# Designing a minibinder against an Enterococcaceae rhodanese domain-containing protein

How can a small helical protein cover a nonpolar patch while also accommodating the charged side chains around it? This site on a rhodanese domain-containing protein from Enterococcaceae is mostly helical, and it mixes valine, leucine, proline and phenylalanine with arginine, lysine and glutamate.

The target sequence is: MPSISVQDFANHFHDDAVVILDTRDHSSFAEYHLDNAISMPATSVPNRFGELAKDKTYFVLSHSGRRSEVLANFLVNKGYNAVHVIGGMRAYRQAFVAVA

The 86-residue starting binder is: NKIWFEVFGMTAKEALEFLIRQLRKNAPAVLFGRMARELERVYRRSLRRAKRIAPPGAIDQFVIYILGLRYELLQDEIEEYEAENS

Folding the sequences together gives this model.
């Protein structure tokens, strides 16, 4: 199952063929999100995954990384290039954004 | 983690039963009953919704997807409980 650590994610999400799929609810996205992210809340994915491009790689981001595992597996099952981010936004922010 | 490859190959009912068995193995006893009832409720609601909006061949995948999302929230809750009670 395709997954990526937050360390490797941080090094690669700027790649041209990569899109961050932020699956947190919209209020969490509006509060803080990465510059290259698109918002597709997890409960919307079954109705909206057709909007995604088959030639992009989607780094699937959730709060803690648990839901993104389900989402990435669903998308791979539908023929998309999806990789879930282990530890989610929580781990990313703790490692790379603000130390408080 | 092979659980999601296996579950997406099941019927929705089989996936529900499998996820409840996983909860019995790893949820604190005080939480298990409520969590199992919550998965059953999500199963029923998502099945009704899937019958309205999903193609007939996709009903199981739709329900399994929604069950999986809830199951992982329950796993987050278990982790929080165990961190607070260790």
């Amino acid at each position: 199952m395709p997954s990526i650590s937050v360390q490797d994610f941080a090094n690669h999400f700027h790649d041209d063929a990569v899109v961050i799929l932020d699956t947190r609810d919209h209020s969490s996205f509006a509060e803080y999100h990465l510059d290259n992210a698109i918002s597709m809340p997890a409960t919307s994915v079954p109705n909206r995954f057709g909007e995604l491009a088959k030639d992009k790689t989607y780094f699937v981001l959730s709060h803690s990384g648990r839901r993104s595992e389900v989402l990435a597996n669903f998308l791979v099952n539908k023929g998309y290039n999806a990789v879930h981010v282990i530890g989610g936004m929580r781990a990313y922010r703790q490692a790379f954004v603000a130390v408080a | 983690n092979k659980i999601w490859f296996e579950v997406f190959g099941m019927t929705a009912k089989e996936a529900l039963e499998f996820l409840i068995r996983q909860l019995r193995k790893n949820a604190p006893a005080v939480l298990f009953g409520r969590m199992a009832r919550e998965l059953e409720r999500v199963y029923r609601r998502s099945l009704r919704r899937a019958k309205r909006i999903a193609p007939p061949g996709a009903i199981d995948q739709f329900v399994i997807y929604i069950l999986g999302l809830r199951y992982e929230l329950l796993q987050d809750e278990i982790e929080e409980y165990e961190a607070e009670n260790s």

All structures and binding outcomes here come from computation, and none has been checked by experiment. Each candidate carries mutations in the binder and is compared with its parent, the best design up to that point.

1. Asp76, in the binder's fourth helix, hydrogen-bonds to the target's Ser64 and forms a salt bridge with its Arg66. What does D76W do? It is predicted to be very harmful, leaving no reliable binding pose. Tryptophan is bulky and uncharged, so it probably cannot replace a carboxylate between these polar partners.

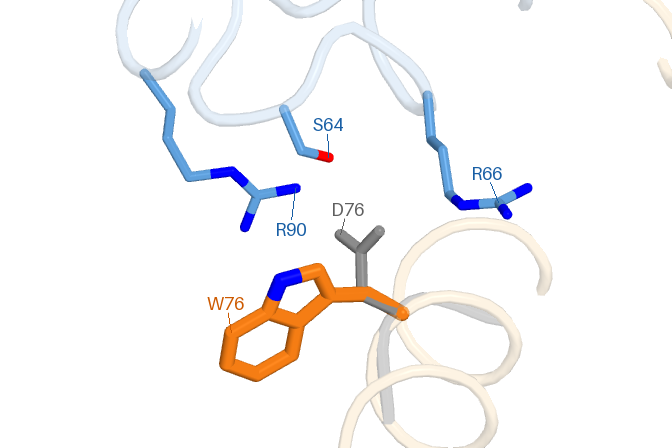
D76W is laid onto the parent's pose, with the old side chain gray, the new one orange, and target Ser64, Arg66 and Arg90 blue. Each close-up shows one of several predicted models, with close polar atoms joined by dashes; some don't hold up in repeat predictions, and the text doesn't count them.

2. What follows from A58E, at a binder loop position with no steady target contact? The candidate outperforms in silico and becomes the parent. Glu58 forms a salt bridge with target Lys78, which appears to outweigh a lost contact between binder Phe5 and target Met1.

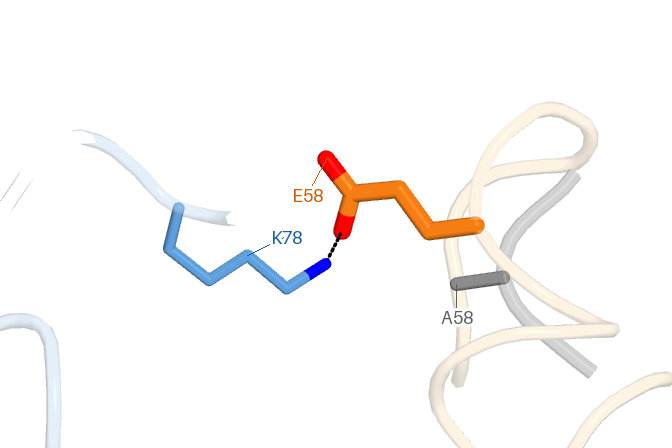
A58E is shown with target Lys78.

3. Binder Asn1 makes a backbone hydrogen bond with target Glu69, while Phe8, in the binder's first helix, rests against target Val70, Asn73 and Phe74. How do N1R and F8A fare together? The predicted effect is strongly negative, and the binder cannot be placed with confidence. Removing the ring plausibly uncovers nonpolar surface, though the arginine may share the blame.

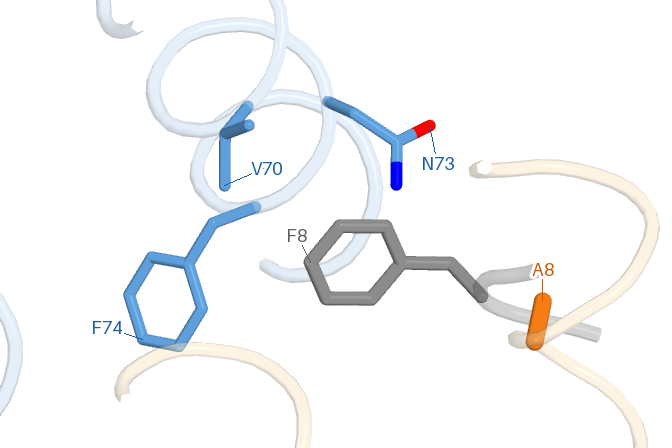
F8A appears beside target Val70, Asn73 and Phe74.

4. What if F8E replaces that same ring while E72Q changes a fourth-helix glutamate that pairs with target Arg66? This candidate is predicted to bind far more weakly, with no dependable pose. A carboxylate should be costly to bury against target Val70 and Phe74, but the two mutations cannot be judged separately.

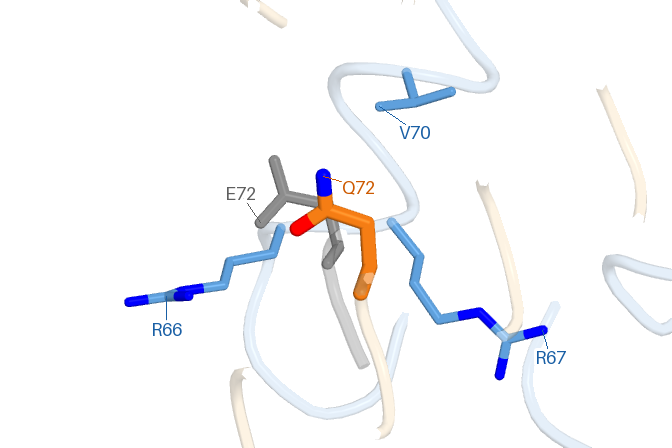
E72Q is drawn with target Arg66, Arg67 and Val70.

5. Binder Glu72 lies along target Arg66 as well as pairing with its charge. What does E72F do alone? It is predicted to be severely damaging. No trustworthy complex emerges to show why: the salt bridge is necessarily gone, but a rigid ring may also be too large for this spot.

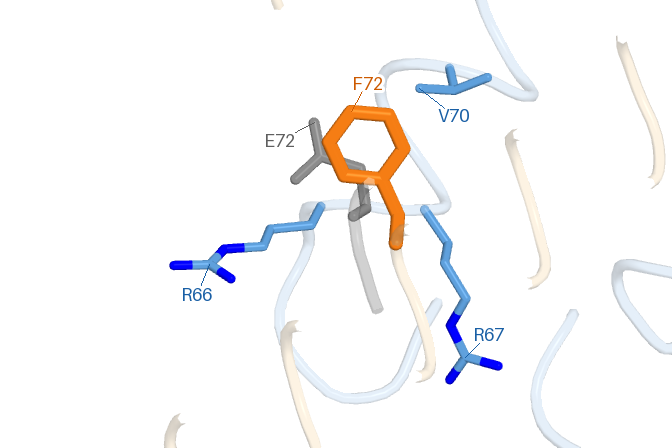
E72F is shown near target Arg66, Arg67 and Val70.

6. N1V changes the residue hydrogen-bonded to target Glu69, and R49I changes a third-helix arginine that only grazes target Asn47. What is their joint effect? The candidate underperforms badly in silico and has no convincing pose. Both mutations trade polar side chains for nonpolar ones, but the parent's sparse contacts here do not explain so large a loss.

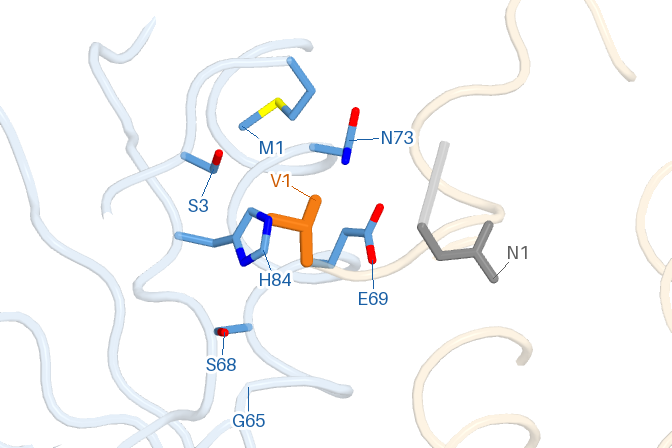
N1V is overlaid on the parent's pose, near target residues including Met1, Glu69 and Asn73.

7. How does F8Q alone affect the contact with target Val70, Asn73 and Phe74? The mutation is predicted to be very harmful, and the binding arrangement becomes uncertain. With nothing else changed, the loss traces to binder position 8, where a flexible amide probably cannot supply the broad nonpolar face of phenylalanine.

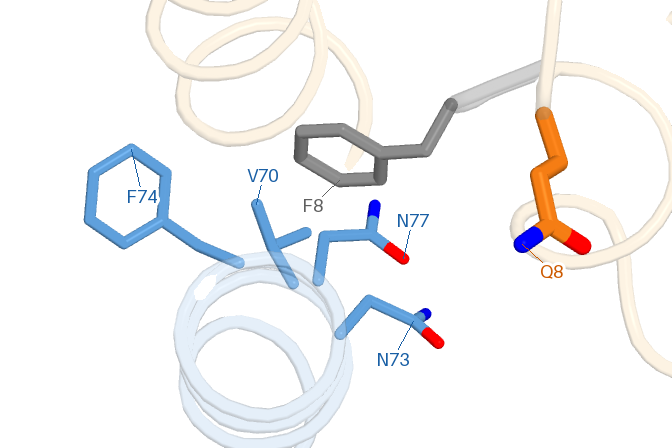
F8Q is drawn among target Val70, Asn73, Phe74 and Asn77.

8. Binder Glu58 pairs with target Lys78. What comes of E58R? Binding is predicted to be much weaker, with no reliable pose. Arginine presumably turns attraction into repulsion, consistent with glutamate ranking above both alanine and arginine here.

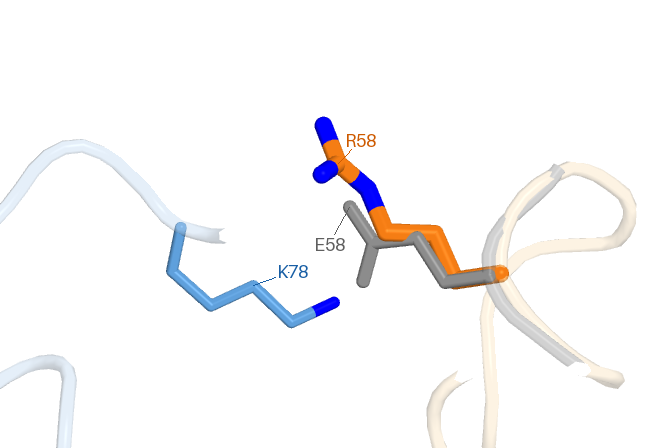
E58R is laid onto the parent's pose beside target Lys78.

9. Binder Phe5 brushes target Asn73, and binder Leu69 sits against target Ala42 and Arg67. What happens with F5Y and L69F? The pair is predicted to be highly damaging, and the complex cannot be modelled confidently. A flat ring may fit poorly in the leucine's space, although the added hydroxyl at position 5 could also matter.

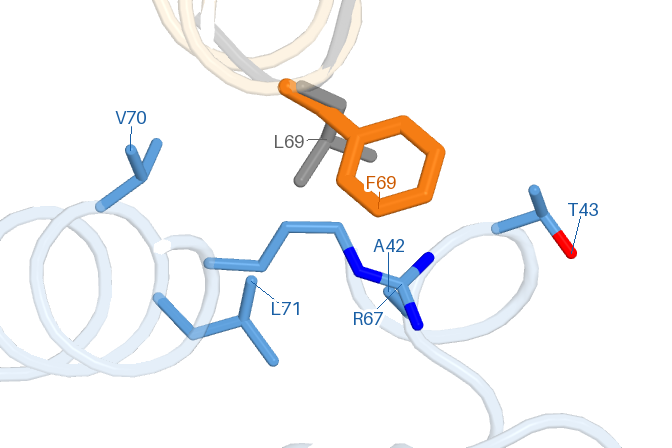
L69F is overlaid on the parent's pose with target Ala42, Thr43, Arg67, Val70 and Leu71.

10. F8V alters the ring facing target Val70, Asn73 and Phe74, while E72Y alters the partner of target Arg66. Where does this candidate rank? It underperforms by a wide margin in silico and yields no credible pose. Valine may be too short and tyrosine too large, but neither is tested alone.

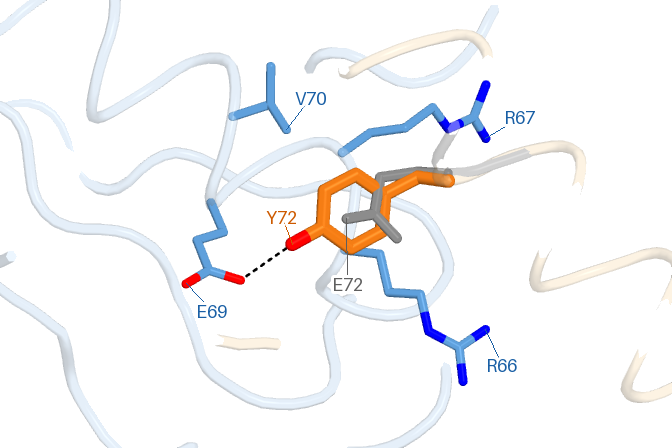
E72Y appears with target Arg66, Arg67, Glu69 and Val70.

11. Gly68, in the binder's fourth helix, scarcely reaches target Val70. What does G68M bring? The predicted effect is negative. Methionine does settle against Val70, and contacts appear elsewhere with target Thr43, Ser64 and Leu71. However, binder Trp4 loses target Glu69, and binder Phe8 loses target Val70 and Asn73, suggesting that the new side chain displaces the first helix.

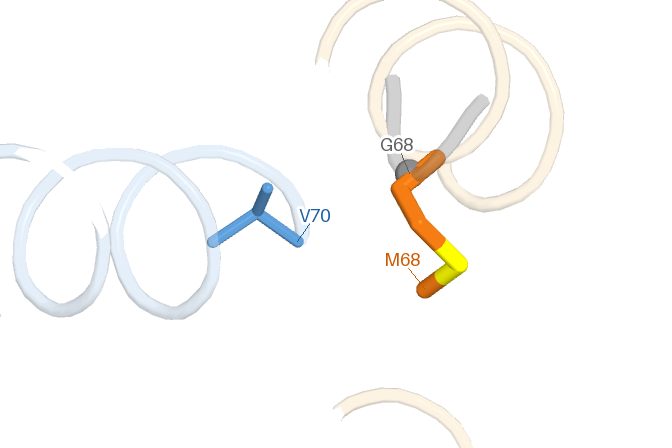
G68M is shown with target Val70.

12. Binder Phe5 and Ile66 make only glancing contact with target Asn73 and Pro46, respectively. How do F5P and I66F perform? Together they are predicted to be advantageous, and both are carried forward. Pro5 now rests on Asn73, and Phe66 on Pro46. Aromatic rings pack well against proline, and a helix can often accept proline near its start, so either mutation may contribute.

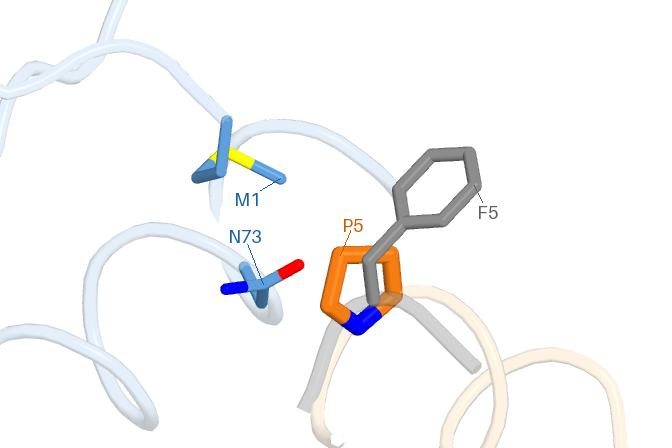
F5P is drawn with target Met1 and Asn73.

13. What is the effect of Q75Y, where the binder's glutamine lies against target Arg66? The candidate is predicted to bind far more weakly and lacks a dependable pose. Tyrosine can stack on arginine in other settings, but here it might crowd an arginine already engaged by binder carboxylates.

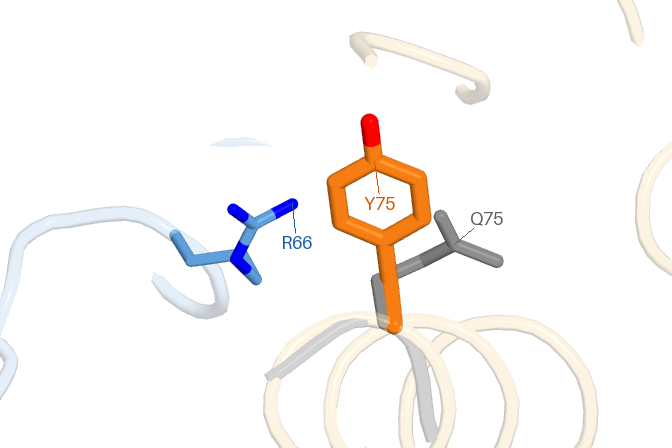
Q75Y is laid onto the parent's pose next to target Arg66.

14. In the parent, Leu73 of the fourth helix has no lasting target contact. What does L73D change? It is predicted to be very helpful, giving a new parent. Asp73 forms a salt bridge with target Arg67, so the gain probably comes from replacing an idle nonpolar group with a complementary charge.

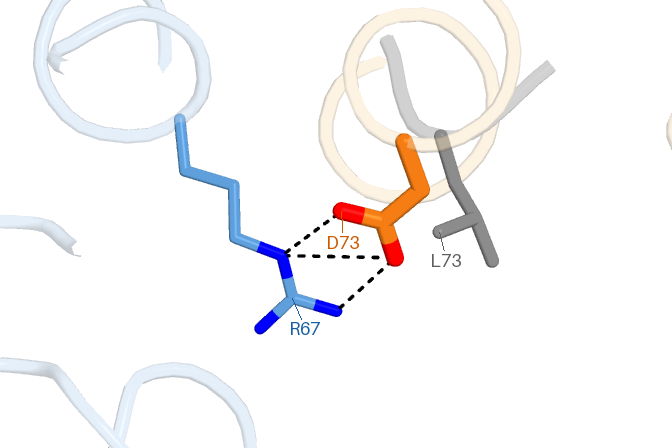
L73D appears beside target Arg67.

15. Binder Lys2 has no steady partner, while binder Glu72 bridges to target Arg66 and lies near target Glu69. What results from K2S with E72A? The candidate is predicted to bind more tightly, and both mutations are kept. Ser2 hydrogen-bonds to Glu69, Ala72 nestles against target Arg66 and Arg67, and binder Phe62 gains contact with target Phe74. The new hydrogen bond, a closer fit and relief of repulsion between the glutamates may together repay the lost salt bridge, though their shares are unknown.

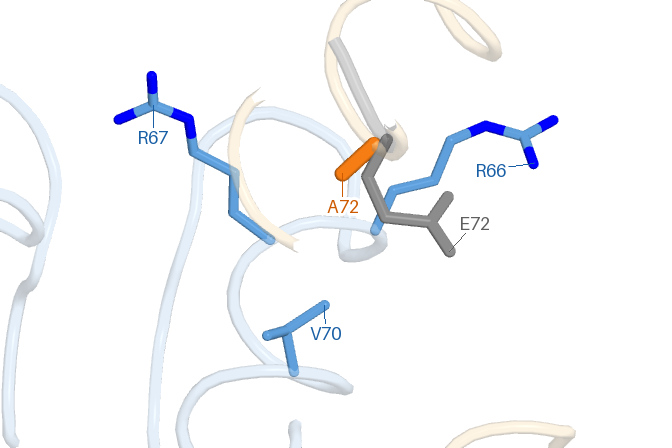
E72A is shown with target Arg66, Arg67 and Val70.

16. Binder Leu69 touches target Ala42, Arg67 and Leu71, and binder Asp73 pairs with that arginine. What do L69W and D73W do? They are predicted to be harmful. Both tryptophans touch Arg67, and Trp69 exchanges target Leu71 for Thr43. The salt bridge from position 73 disappears, as do the links from binder Glu79 to target Arg90 and from binder Phe62 to target Phe74. New polar contacts elsewhere, with target Asn77 and Arg67, apparently fail to compensate.

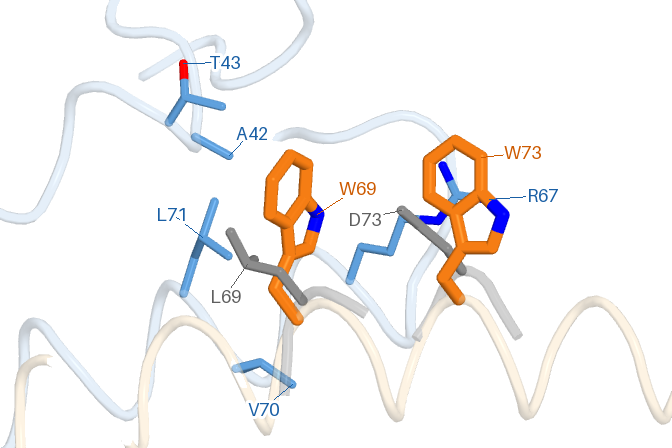
L69W and D73W are drawn with target Ala42, Thr43, Arg67, Val70 and Leu71.

17. How does the parent respond to F8L, facing target Val70, Asn73 and Phe74, combined with A72Y, facing target Arg66 and Arg67? The predicted effect is sharply negative. Tyr72 keeps both arginine contacts, reaches Val70 and hydrogen-bonds to target Glu69, but Leu8 merely skims Asn73, and binder Pro5 and Phe62 lose packing. A smaller residue at 8, a larger one at 72, or both may unseat the nonpolar interface.

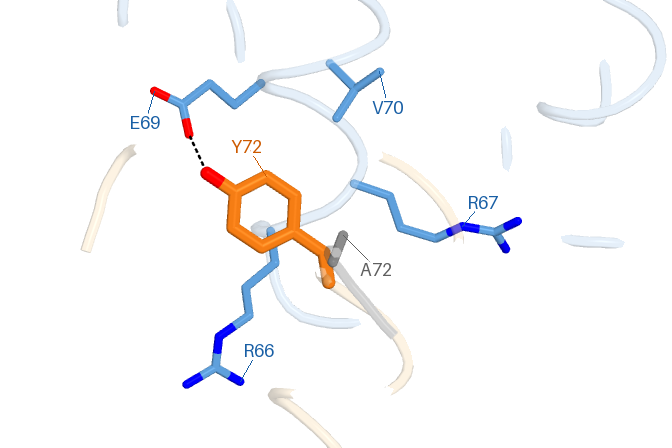
A72Y appears among target Arg66, Arg67, Glu69 and Val70.

18. Binder Gly68 still only grazes target Val70. What about G68I? This candidate underperforms heavily in silico. Ile68 contacts Val70, while binder Trp4, Pro5 and Phe8 lose target Glu69, Asn73 and Val70, respectively. As with methionine, filling this space seems to push the first helix aside.

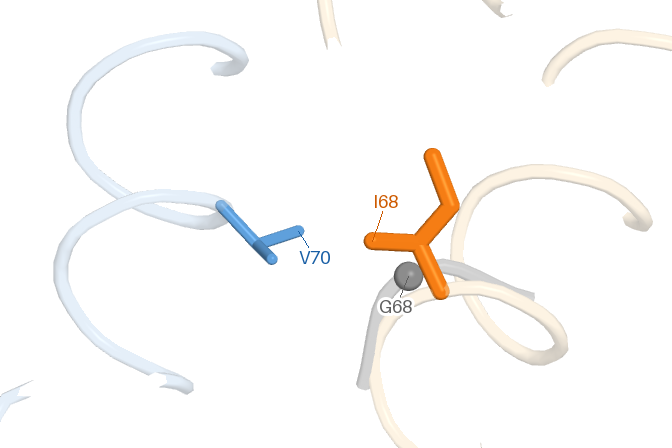
G68I is shown beside target Val70.

19. Binder Ala72 sits against target Arg66 and Arg67. What does A72V do there? It is predicted to weaken binding. Valine keeps both contacts, but binder Phe62 parts from target Phe74, binder Gln75 from target Arg66, and binder Asp76 from target Ser64. Even a small branched side chain may shift the fourth helix.

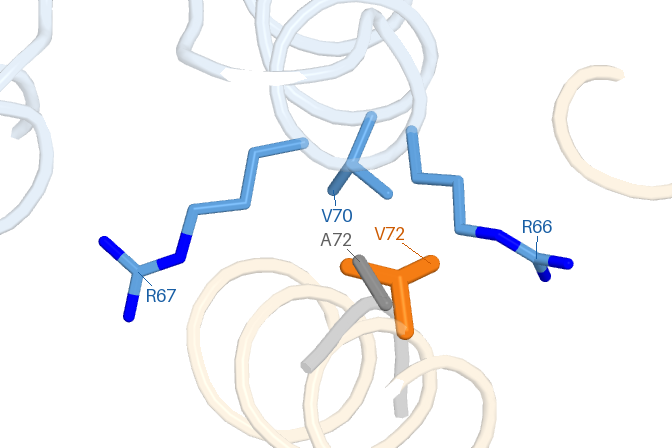
A72V is drawn with target Arg66, Arg67 and Val70.

The best design overall is candidate 15, which carries K2S, F5P, A58E, I66F, E72A and L73D. Its interface is modelled with confidence, and it far outperforms the starting binder in silico.

Its sequence is: NSIWPEVFGMTAKEALEFLIRQLRKNAPAVLFGRMARELERVYRRSLRRAKRIAPPGEIDQFVIYFLGLRYADLQDEIEEYEAENS

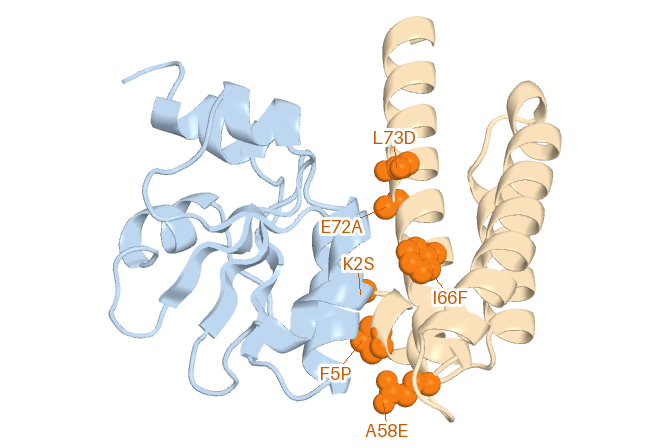
The whole final complex is shown with the target pale blue, the binder pale orange, and side chains that differ from the start as orange spheres.

For this target, the predictions favor a binder that covers the nonpolar patch with aromatic side chains. Binder Phe8 lies over target Val70 and Phe74, and every candidate that replaces it fares much worse. Binder Trp4 also covers Val70, while binder Phe62, Tyr65 and Phe66 gather around target Pro46, and binder Leu69 meets target Ala42 and Leu71. The case for Trp4, Phe62 and Tyr65 rests on modelled contacts alone.

Around that patch, the predictions favor acidic residues facing the target's basic ones: binder Glu58 for Lys78, Asp73 for Arg67, and Asp76 for Arg66, with the unvaried Glu79 bridging to Arg66 and Arg90. Glutamine is preferred to tyrosine at binder position 75. Binder Ser2, Pro5, Phe66 and Ala72 also belong to the best interface, although each arrives as half of a pair.

The favored design stays small where the fourth helix approaches the target, with glycine at 68 and alanine at 72. It avoids bulk at those positions, a positive charge at 58, and large rings in place of the aspartates. A new local contact is expected to be a poor trade when it costs the packing of the binder's aromatic residues.